The site on this cupin domain-containing protein posed a mixed chemical problem. Histidines and a glutamate lay among hydrophobic strand residues, with arginines and aspartates nearby, so a binder had to cover nonpolar surface while finding partners for any polar groups it shut away from water. All structures and binding outcomes here were computed predictions, not experimental measurements.

Target sequence: MSDHDPRPDFAAFEAEMLVRGFDSVLVRRMAPGTVLDDHEHCFALELLVVEGEMSVCHHGVTRRLLPGDRLVLPRREPHAETYGEQGAVFWIARRHAA

Starting minibinder, 78 residues: MSEEERIKELRERFEELAEEMLEEIKKGENEISKEYVEELKKGRKRLKKEFKELLESGGSEEELRKLVQKMQILLFGA

Folding the sequences together gives this model.
């Protein structure tokens, strides 16, 4: 599993996020039709969708995210996600420090 | 596809995810955070036990699929 994306834009995204105080930046590749029920993380996140699409349900509101869209969630924020027929690729920055 | 075949596929998928999670734990121990790594370790251990117990008790395909999803959440969830 590769945490790095060779695209030059990934390096730029990574540099931006590290300057903004995030402590890890990685790529995730989600299979078509994946469904992830309500969950939360011990880290805060900001992600950028770069291929495909995903939908996120947060506070009962569902948002569709396309390439170029970002999602920001604080630490321990409940949400659910689904992925389109082509799956999705996103870059995700995490902040594990409180 | 028969229920038995679907259950076999779920077991295989679960085992694949459990191995991928072990790799993530090893990487995280050197690079990320103790809290995150501990969540992965505890989650992996708990889900492996639950999956085994469910298989032994004849748990439904739906129940097994939910455990696979929980593993996916820990490993890949946004």
């Amino acid at each position: 599993m590769s945490d790095h994306d060779p695209r030059p834009d990934f390096a730029a995204f990574e540099a931006e996020m590290l300057v903004r105080g995030f402590d890890s930046v990685l790529v995730r590749r989600m299979a078509p039709g994946t469904v992830l029920d309500d969950h939360e993380h011990c880290f805060a996140l900001e992600l950028l969708v770069v291929e495909g699409e995903m939908s996120v349900c947060h506070h009962g509101v569902t948002r569709r995210l396309l390439p170029g869209d970002r999602l920001v969630l604080p630490r321990r924020e409940p949400h659910a996600e689904t992925y389109g027929e082509q799956g999705a690729v996103f870059w995700i920055a995490r902040r594990h420090a409180a | 596809m028969s229920e038995e075949e679907r259950i076999k596929e779920l077991r295989e998928r679960f085992e694949e995810l459990a191995e991928e999670m072990l790799e993530e734990i090893k990487k995280g121990e050197n690079e990320i955070s103790k809290e995150y790594v501990e969540e992965l370790k505890k989650g992996r251990k708990r889900l492996k036990k639950e999956f085994k117990e469910l298989l032994e008790s004849g748990g439904s395909e739906e129940e097994l699929r939910k455990l696979v999803q929980k593993m996916q959440i820990l490993l890949f969830g946004a």

In the starting model, the binder's three helices each formed salt bridges with the target, and its short C-terminal tail reached the target's His39, His41, His79 and Glu81. Each mutant was made from, and compared with, the baseline, meaning the best design up to that point.

## Mutant 1: Ser33

Phenylalanine in place of Ser33, in the loop after the binder's first helix, was predicted to stabilize the complex. Serine already touched the target's His96, and phenylalanine kept that partner, probably offering the imidazole a broader surface to rest against. This mutant became the baseline.

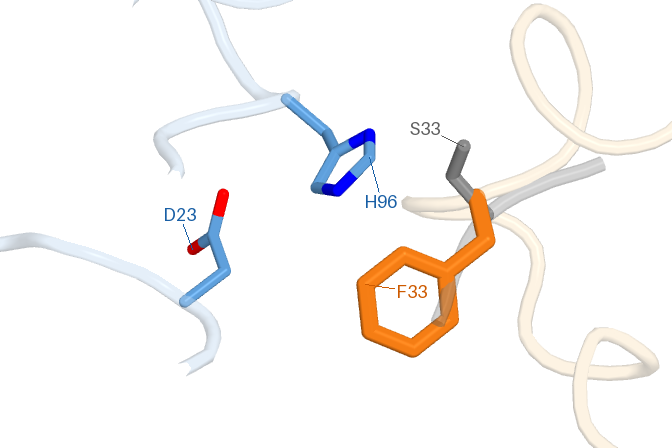
Phenylalanine (orange) in place of Ser33 (gray), with the target's Asp23 and His96 (blue). Here and below, any dashes link polar atoms that lie close in one sampled model; the description keeps to bonds found in a majority of the models.

## Mutant 2: Gly77

With tyrosine in place of Gly77, in the binder's tail, predicted binding was far weaker. The glycine backbone had hydrogen-bonded to the target's His41. Tyrosine lay against target His41 and Phe43 but lost that bond, suggesting that making room for the ring displaced the main chain. Glycine stayed.

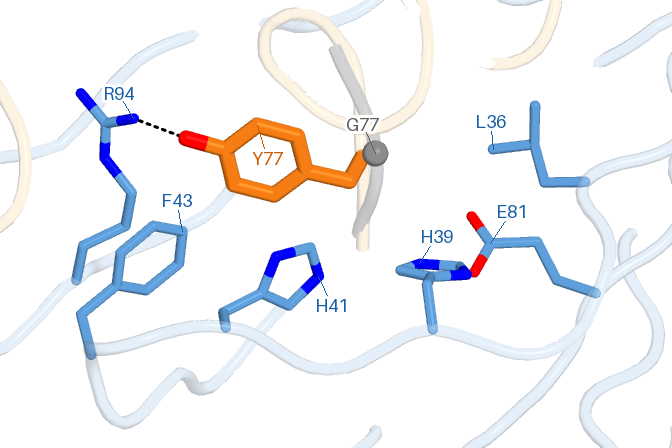
Tyrosine in place of Gly77, near target His39, His41, Phe43 and Arg94.

## Mutant 3: Glu9

Lysine in place of Glu9, on the first helix, left predicted binding essentially unchanged. Neither side chain made a lasting contact with the target, so the charge reversal apparently had nothing to act on. It was not carried forward.

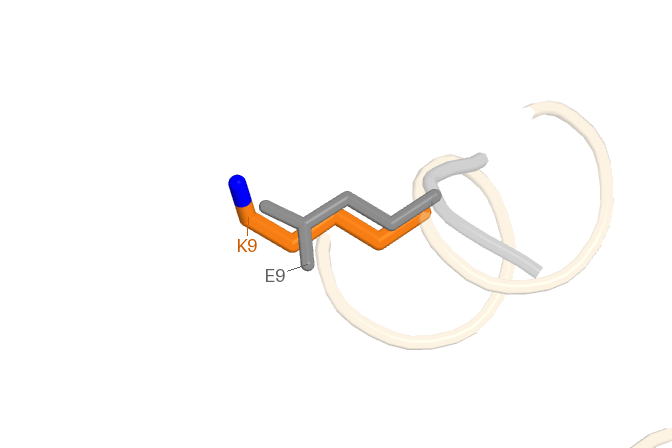
Lysine in place of Glu9, with no target residue near enough to show.

## Mutant 4: Ala78

Aspartate in place of Ala78, the binder's last residue, was predicted to destabilize the complex severely. Alanine had touched the target's Phe90 while its backbone hydrogen-bonded to target His39, His41, His79 and Glu81. Aspartate lost those bonds and sat against target Phe90 and Ile92, probably a poor environment for a charged side chain. The binder's Lys66 and Gln69 also let go of target Asp37. Alanine was retained.

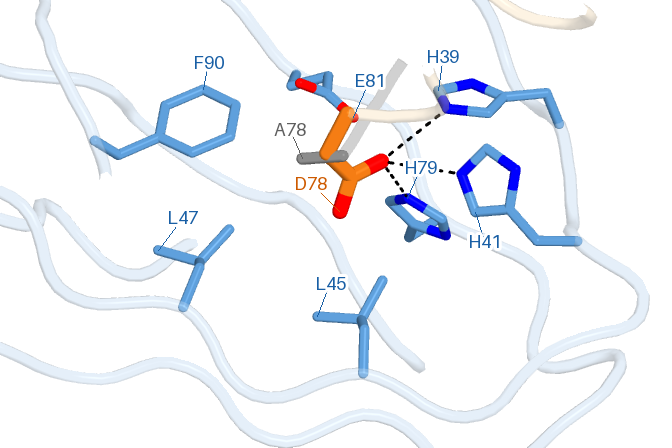
Aspartate in place of Ala78, among target His39, His41, His79, Glu81 and Phe90.

## Mutant 5: Phe76

Glycine in place of Phe76, in the tail, made little difference to predicted binding. The ring had covered the target's Arg28 and Met30, whereas glycine made a backbone hydrogen bond to that arginine. Binder Gln72 now met target Met30 and Leu36, and the backbone of binder Leu75 bonded to target Arg94. These gains may have offset the missing ring, along with the lost links from binder Gly77 to target His41 and binder Ala78 to target Phe90. The baseline stood.

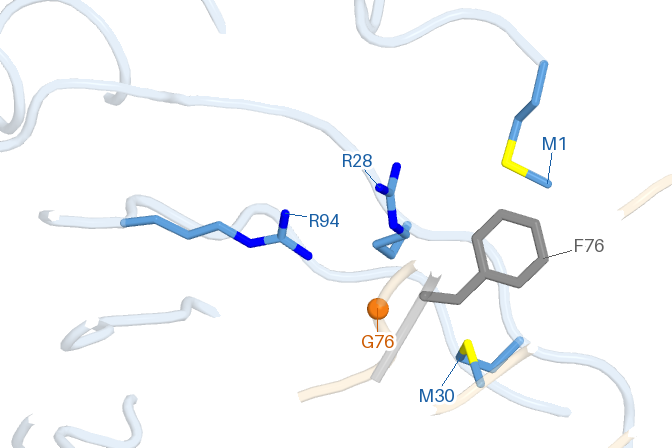
Glycine in place of Phe76, beside target Arg28, Met30 and Arg94.

## Mutant 6: Ile73

Leucine in place of Ile73, on the third helix, gave weaker predicted binding and was dropped. Either isomer touched the target's Leu36 and His39. However, the binder's Gln69, a turn away, lost its contact with target Leu36 and its hydrogen bonds to the backbone of target Val35 and Asp37. The new shape may have disturbed the local fit, though the cause was uncertain.

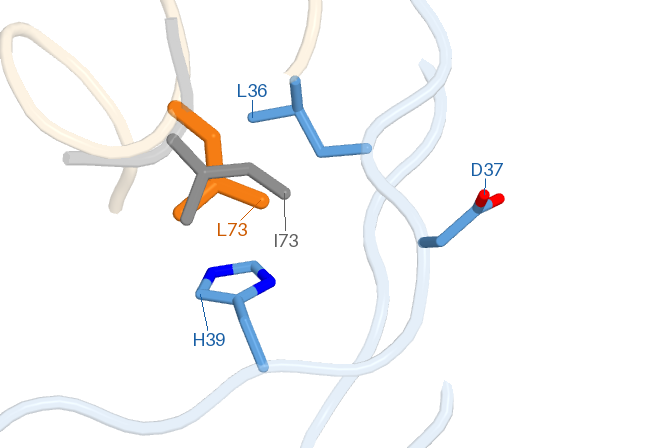
Leucine in place of Ile73, with target Leu36, Asp37 and His39.

## Mutant 7: Lys66

Predicted binding held about level with arginine in place of Lys66, also on the third helix. Lysine had formed a salt bridge with the target's Asp37, while arginine, despite its matching charge, found no steady partner. That bridge therefore seemed to contribute little. The baseline kept lysine.

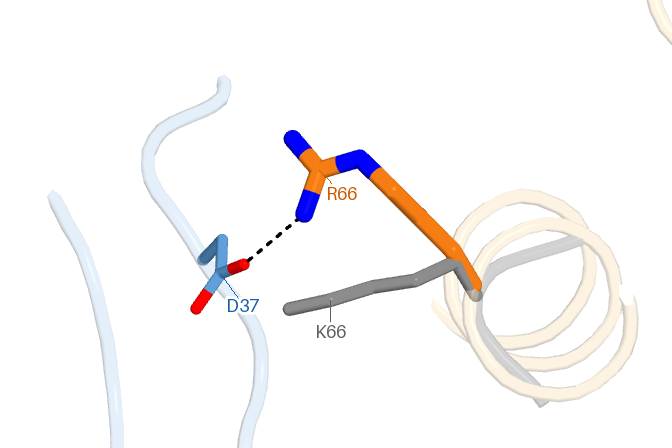
Arginine in place of Lys66, with target Asp37.

## Mutant 8: Ala78

Proline in place of the terminal Ala78 was predicted to destabilize the complex. Its backbone still bonded to the target's His39, His41 and His79, and it touched target Leu47, Glu81 and Phe90, but the hydrogen bond to Glu81 was gone. Proline has no amide hydrogen to donate, and the added nonpolar contact apparently did not repay the loss. Alanine remained.

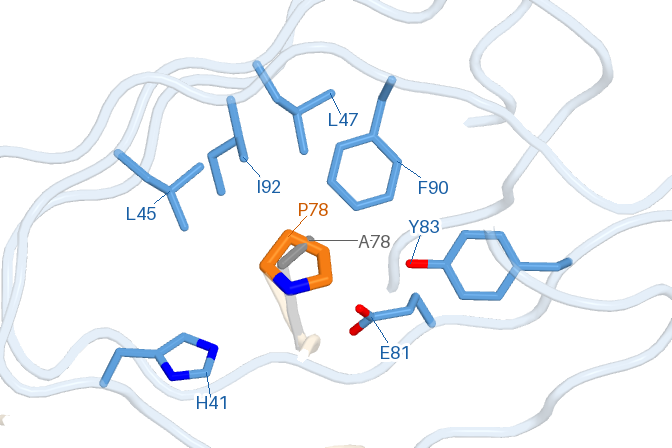
Proline in place of Ala78, among target His41, Leu47, Glu81 and Phe90.

## Mutant 9: Gly77

Glutamine in place of the tail's Gly77 made predicted binding much weaker and was discarded. It leaned on the target's His41 and Phe43, and its backbone bonded to target Arg94 instead of His41. Next door, binder Ala78 lost its bond to target Glu81. Gaining a backbone bond from binder Phe76 to target Arg94 and a salt bridge from binder Glu24 to target Arg28 did not compensate. As with tyrosine, a side chain here seemed to unseat the tail.

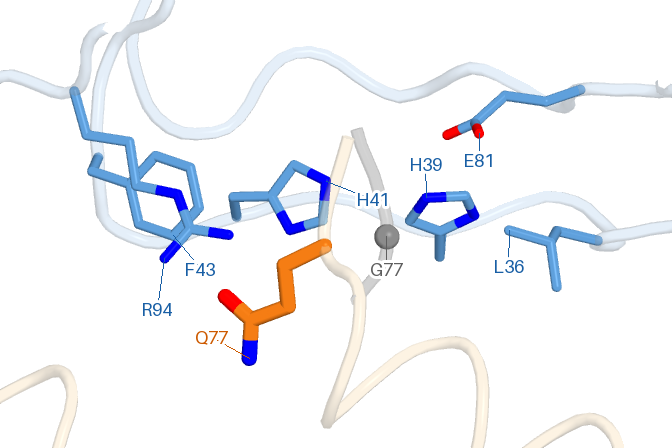
Glutamine in place of Gly77, near target His41, Phe43, Glu81 and Arg94.

## Mutant 10: Ile73

Proline in place of Ile73 had no appreciable effect on predicted binding. It still touched the target's His39 but no longer Leu36. Binder Tyr36 and Gln69 lost hydrogen bonds to target Arg94 and Val35, respectively, and binder Lys66 lost its bridge to target Asp37. The contacts did not explain this tolerance, particularly for a residue that usually strains helices. Isoleucine stayed.

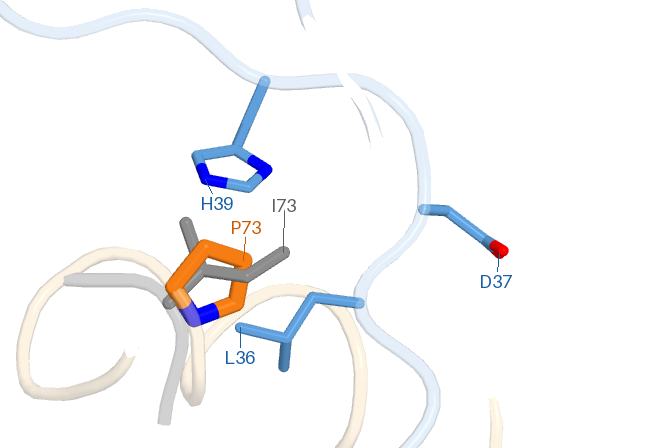
Proline in place of Ile73, beside target Leu36, Asp37 and His39.

## Mutant 11: Phe33

With alanine in place of Phe33, predicted binding was weaker. This loop position still reached the target's His96, but a methyl group presumably covered much less of the histidine than a phenyl ring had. Phenylalanine was kept.

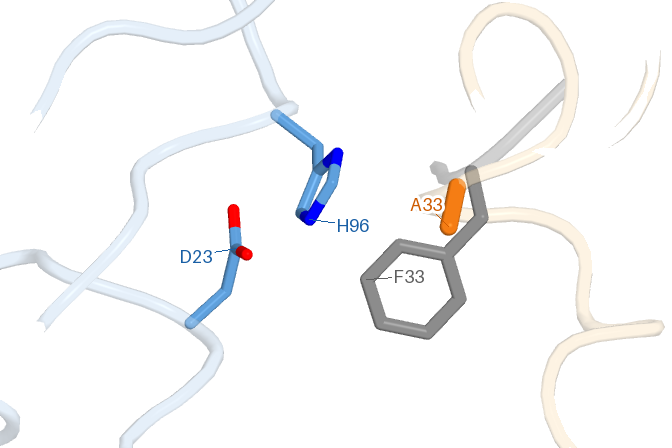
Alanine in place of Phe33, with target Asp23 and His96.

## Mutant 12: Phe33

Asparagine in place of Phe33 was predicted to destabilize the complex, so the baseline stood. Contact with the target's His96 again survived. Serine, alanine and asparagine had all reached that histidine and all fallen short of phenylalanine, which suggested that a large nonpolar or aromatic face mattered more than contact alone.

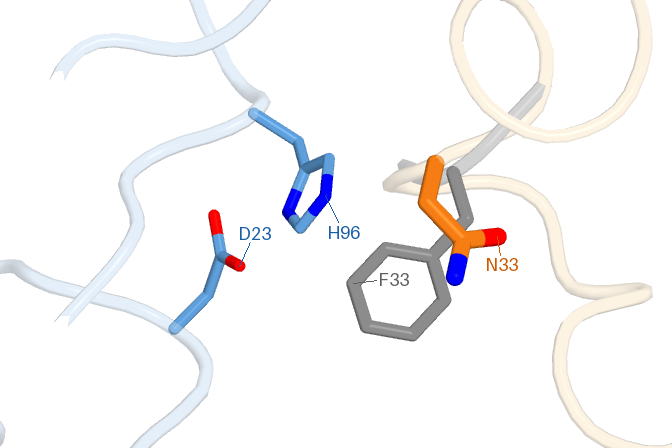
Asparagine in place of Phe33, near target Asp23 and His96.

## Mutant 13: Gln69

Lysine in place of Gln69, on the third helix, left predicted binding much as it was. Glutamine had lain along the target's Val35, Leu36 and Asp37, hydrogen-bonding to the backbone of Val35 and Asp37. Lysine kept only the Val35 bond. Binder Ile73 gained contact with target Asp37, while binder Lys66 lost its bridge there. Glutamine's full network thus appeared dispensable, but the change was not adopted.

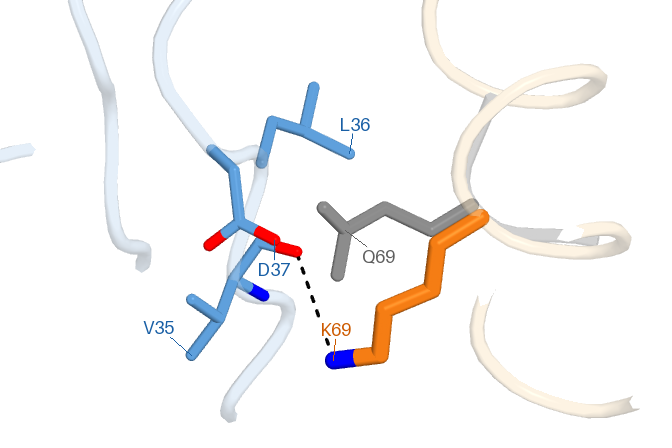
Lysine in place of Gln69, alongside target Val35, Leu36 and Asp37.

## Mutant 14: Ile73

Valine in place of Ile73 weakened predicted binding and was set aside. Though shorter by a carbon, it met the same target residues, Leu36 and His39. The contacts offered no clear explanation, and lost bulk alone was an unconvincing one, since proline had been tolerated and leucine had not.

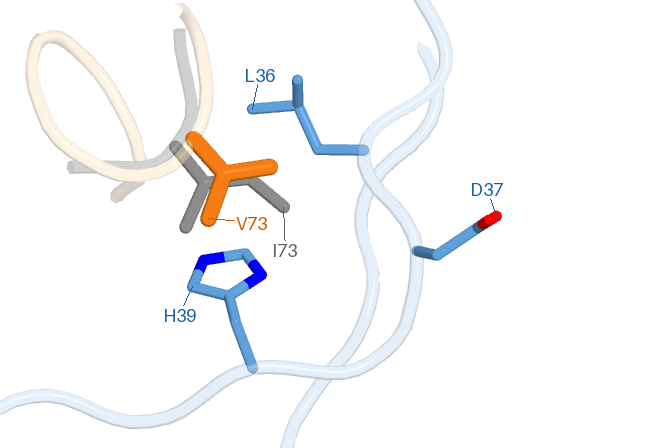
Valine in place of Ile73, near target Leu36, Asp37 and His39.

## Mutant 15: Glu35

Tryptophan in place of Glu35, on the second helix, was predicted to destabilize the complex greatly. Glutamate had touched the target's Cys42 and formed salt bridges with its Arg75 and Arg76. The neutral indole gave up those bridges and lay against target Cys42 and His96. Binder Ile32, Phe33 and Glu39 parted from target Asp23, His96 and Cys42, respectively, although binder Glu24 and Lys27 gained contacts elsewhere. Lost charge pairing and added bulk probably both contributed. Glutamate was retained.

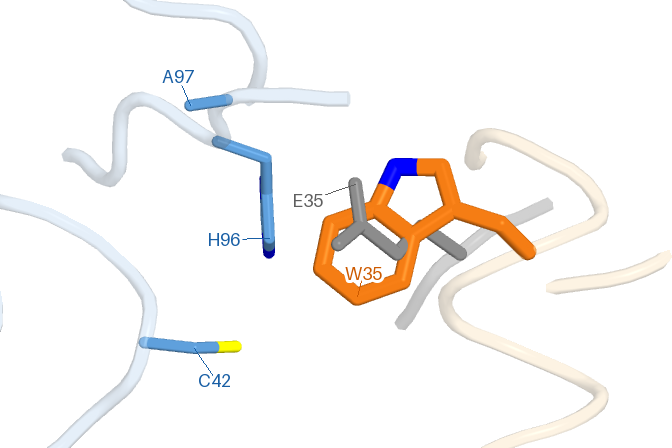
Tryptophan in place of Glu35, with the earlier binder superimposed on the new pose, near target Cys42, His96 and Ala97.

## Mutant 16: Gly28

With phenylalanine in place of Gly28, on the first helix, predicted binding was stronger. Glycine had made no steady contact, whereas the ring reached Leu26 on a target strand, plausibly burying hydrophobic surface that had gone unused. Binder Glu24 also regained its salt bridge with target Arg28, but that had happened in much poorer mutants too, making the ring the likelier cause. This mutant, which also carried Phe33, became the baseline.

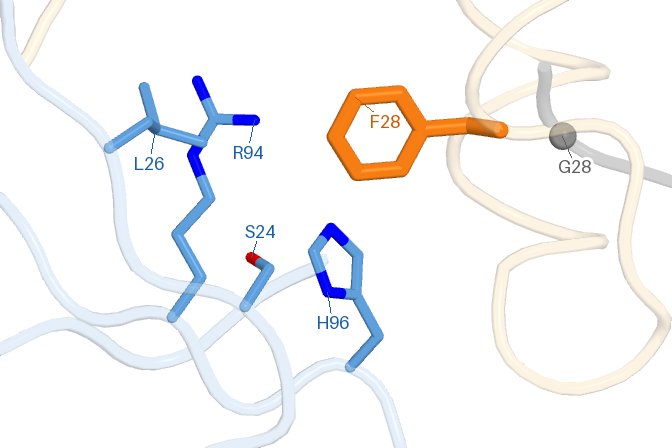
Phenylalanine in place of Gly28, with target Ser24, Leu26, Arg94 and His96.

## Mutant 17: Gly77

Tyrosine in place of Gly77, now on the baseline carrying Phe28, made predicted binding far weaker. The backbone bond to the target's His41 disappeared again, and this time tyrosine only grazed target Arg28, Leu36, Glu81 and Phe90. The tail apparently could not accommodate the ring in either background, and glycine stayed.

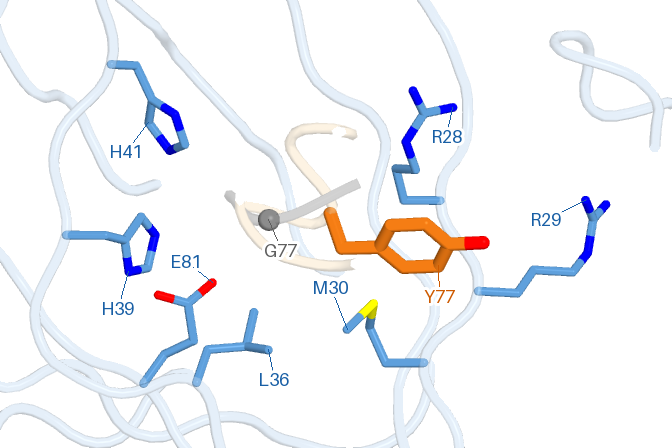
Tyrosine in place of Gly77, among target Arg28, Leu36, His41 and Glu81.

## The final design

The best design overall was mutant 16, with phenylalanine in place of both Gly28 and Ser33. Its predicted binding was far stronger than that of the starting design, and its interface was modelled with confidence.

Final sequence: MSEEERIKELRERFEELAEEMLEEIKKFENEIFKEYVEELKKGRKRLKKEFKELLESGGSEEELRKLVQKMQILLFGA

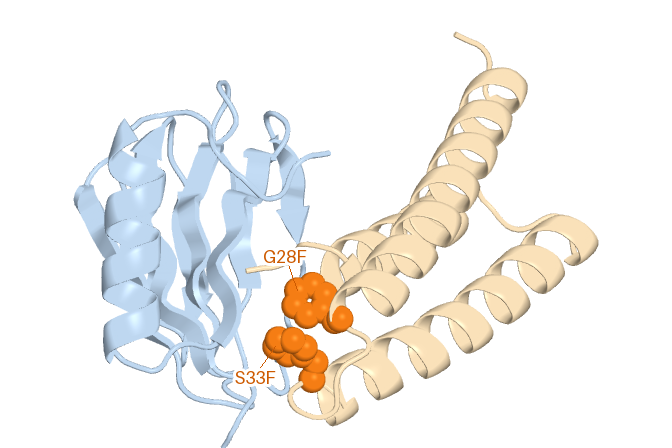
The final complex, with the target pale blue, the binder pale orange and the binder's changed side chains, Phe28 and Phe33, as orange spheres.

## What this target wanted

The predictions favored a tail that bound through its backbone, with binder Gly77 bonded to target His41 and binder Ala78 to target His39, His41, His79 and Glu81. They argued against tyrosine or glutamine at position 77, and against aspartate or proline at 78. They also favored an acid at binder position 35, facing target Arg75 and Arg76, where a bulky neutral ring was very costly.

The predicted gains came from aromatic side chains replacing small residues: binder Phe28 against target Leu26, and binder Phe33 against target His96 and, in the final model, Asp23. Small or polar residues served less well at 33. At binder position 73, isoleucine was preferred to leucine or valine, though proline was tolerated. Binder positions 9, 66, 69 and 76 each accepted the one change tried, so even a visible salt bridge or a well-placed ring was not always needed for predicted binding.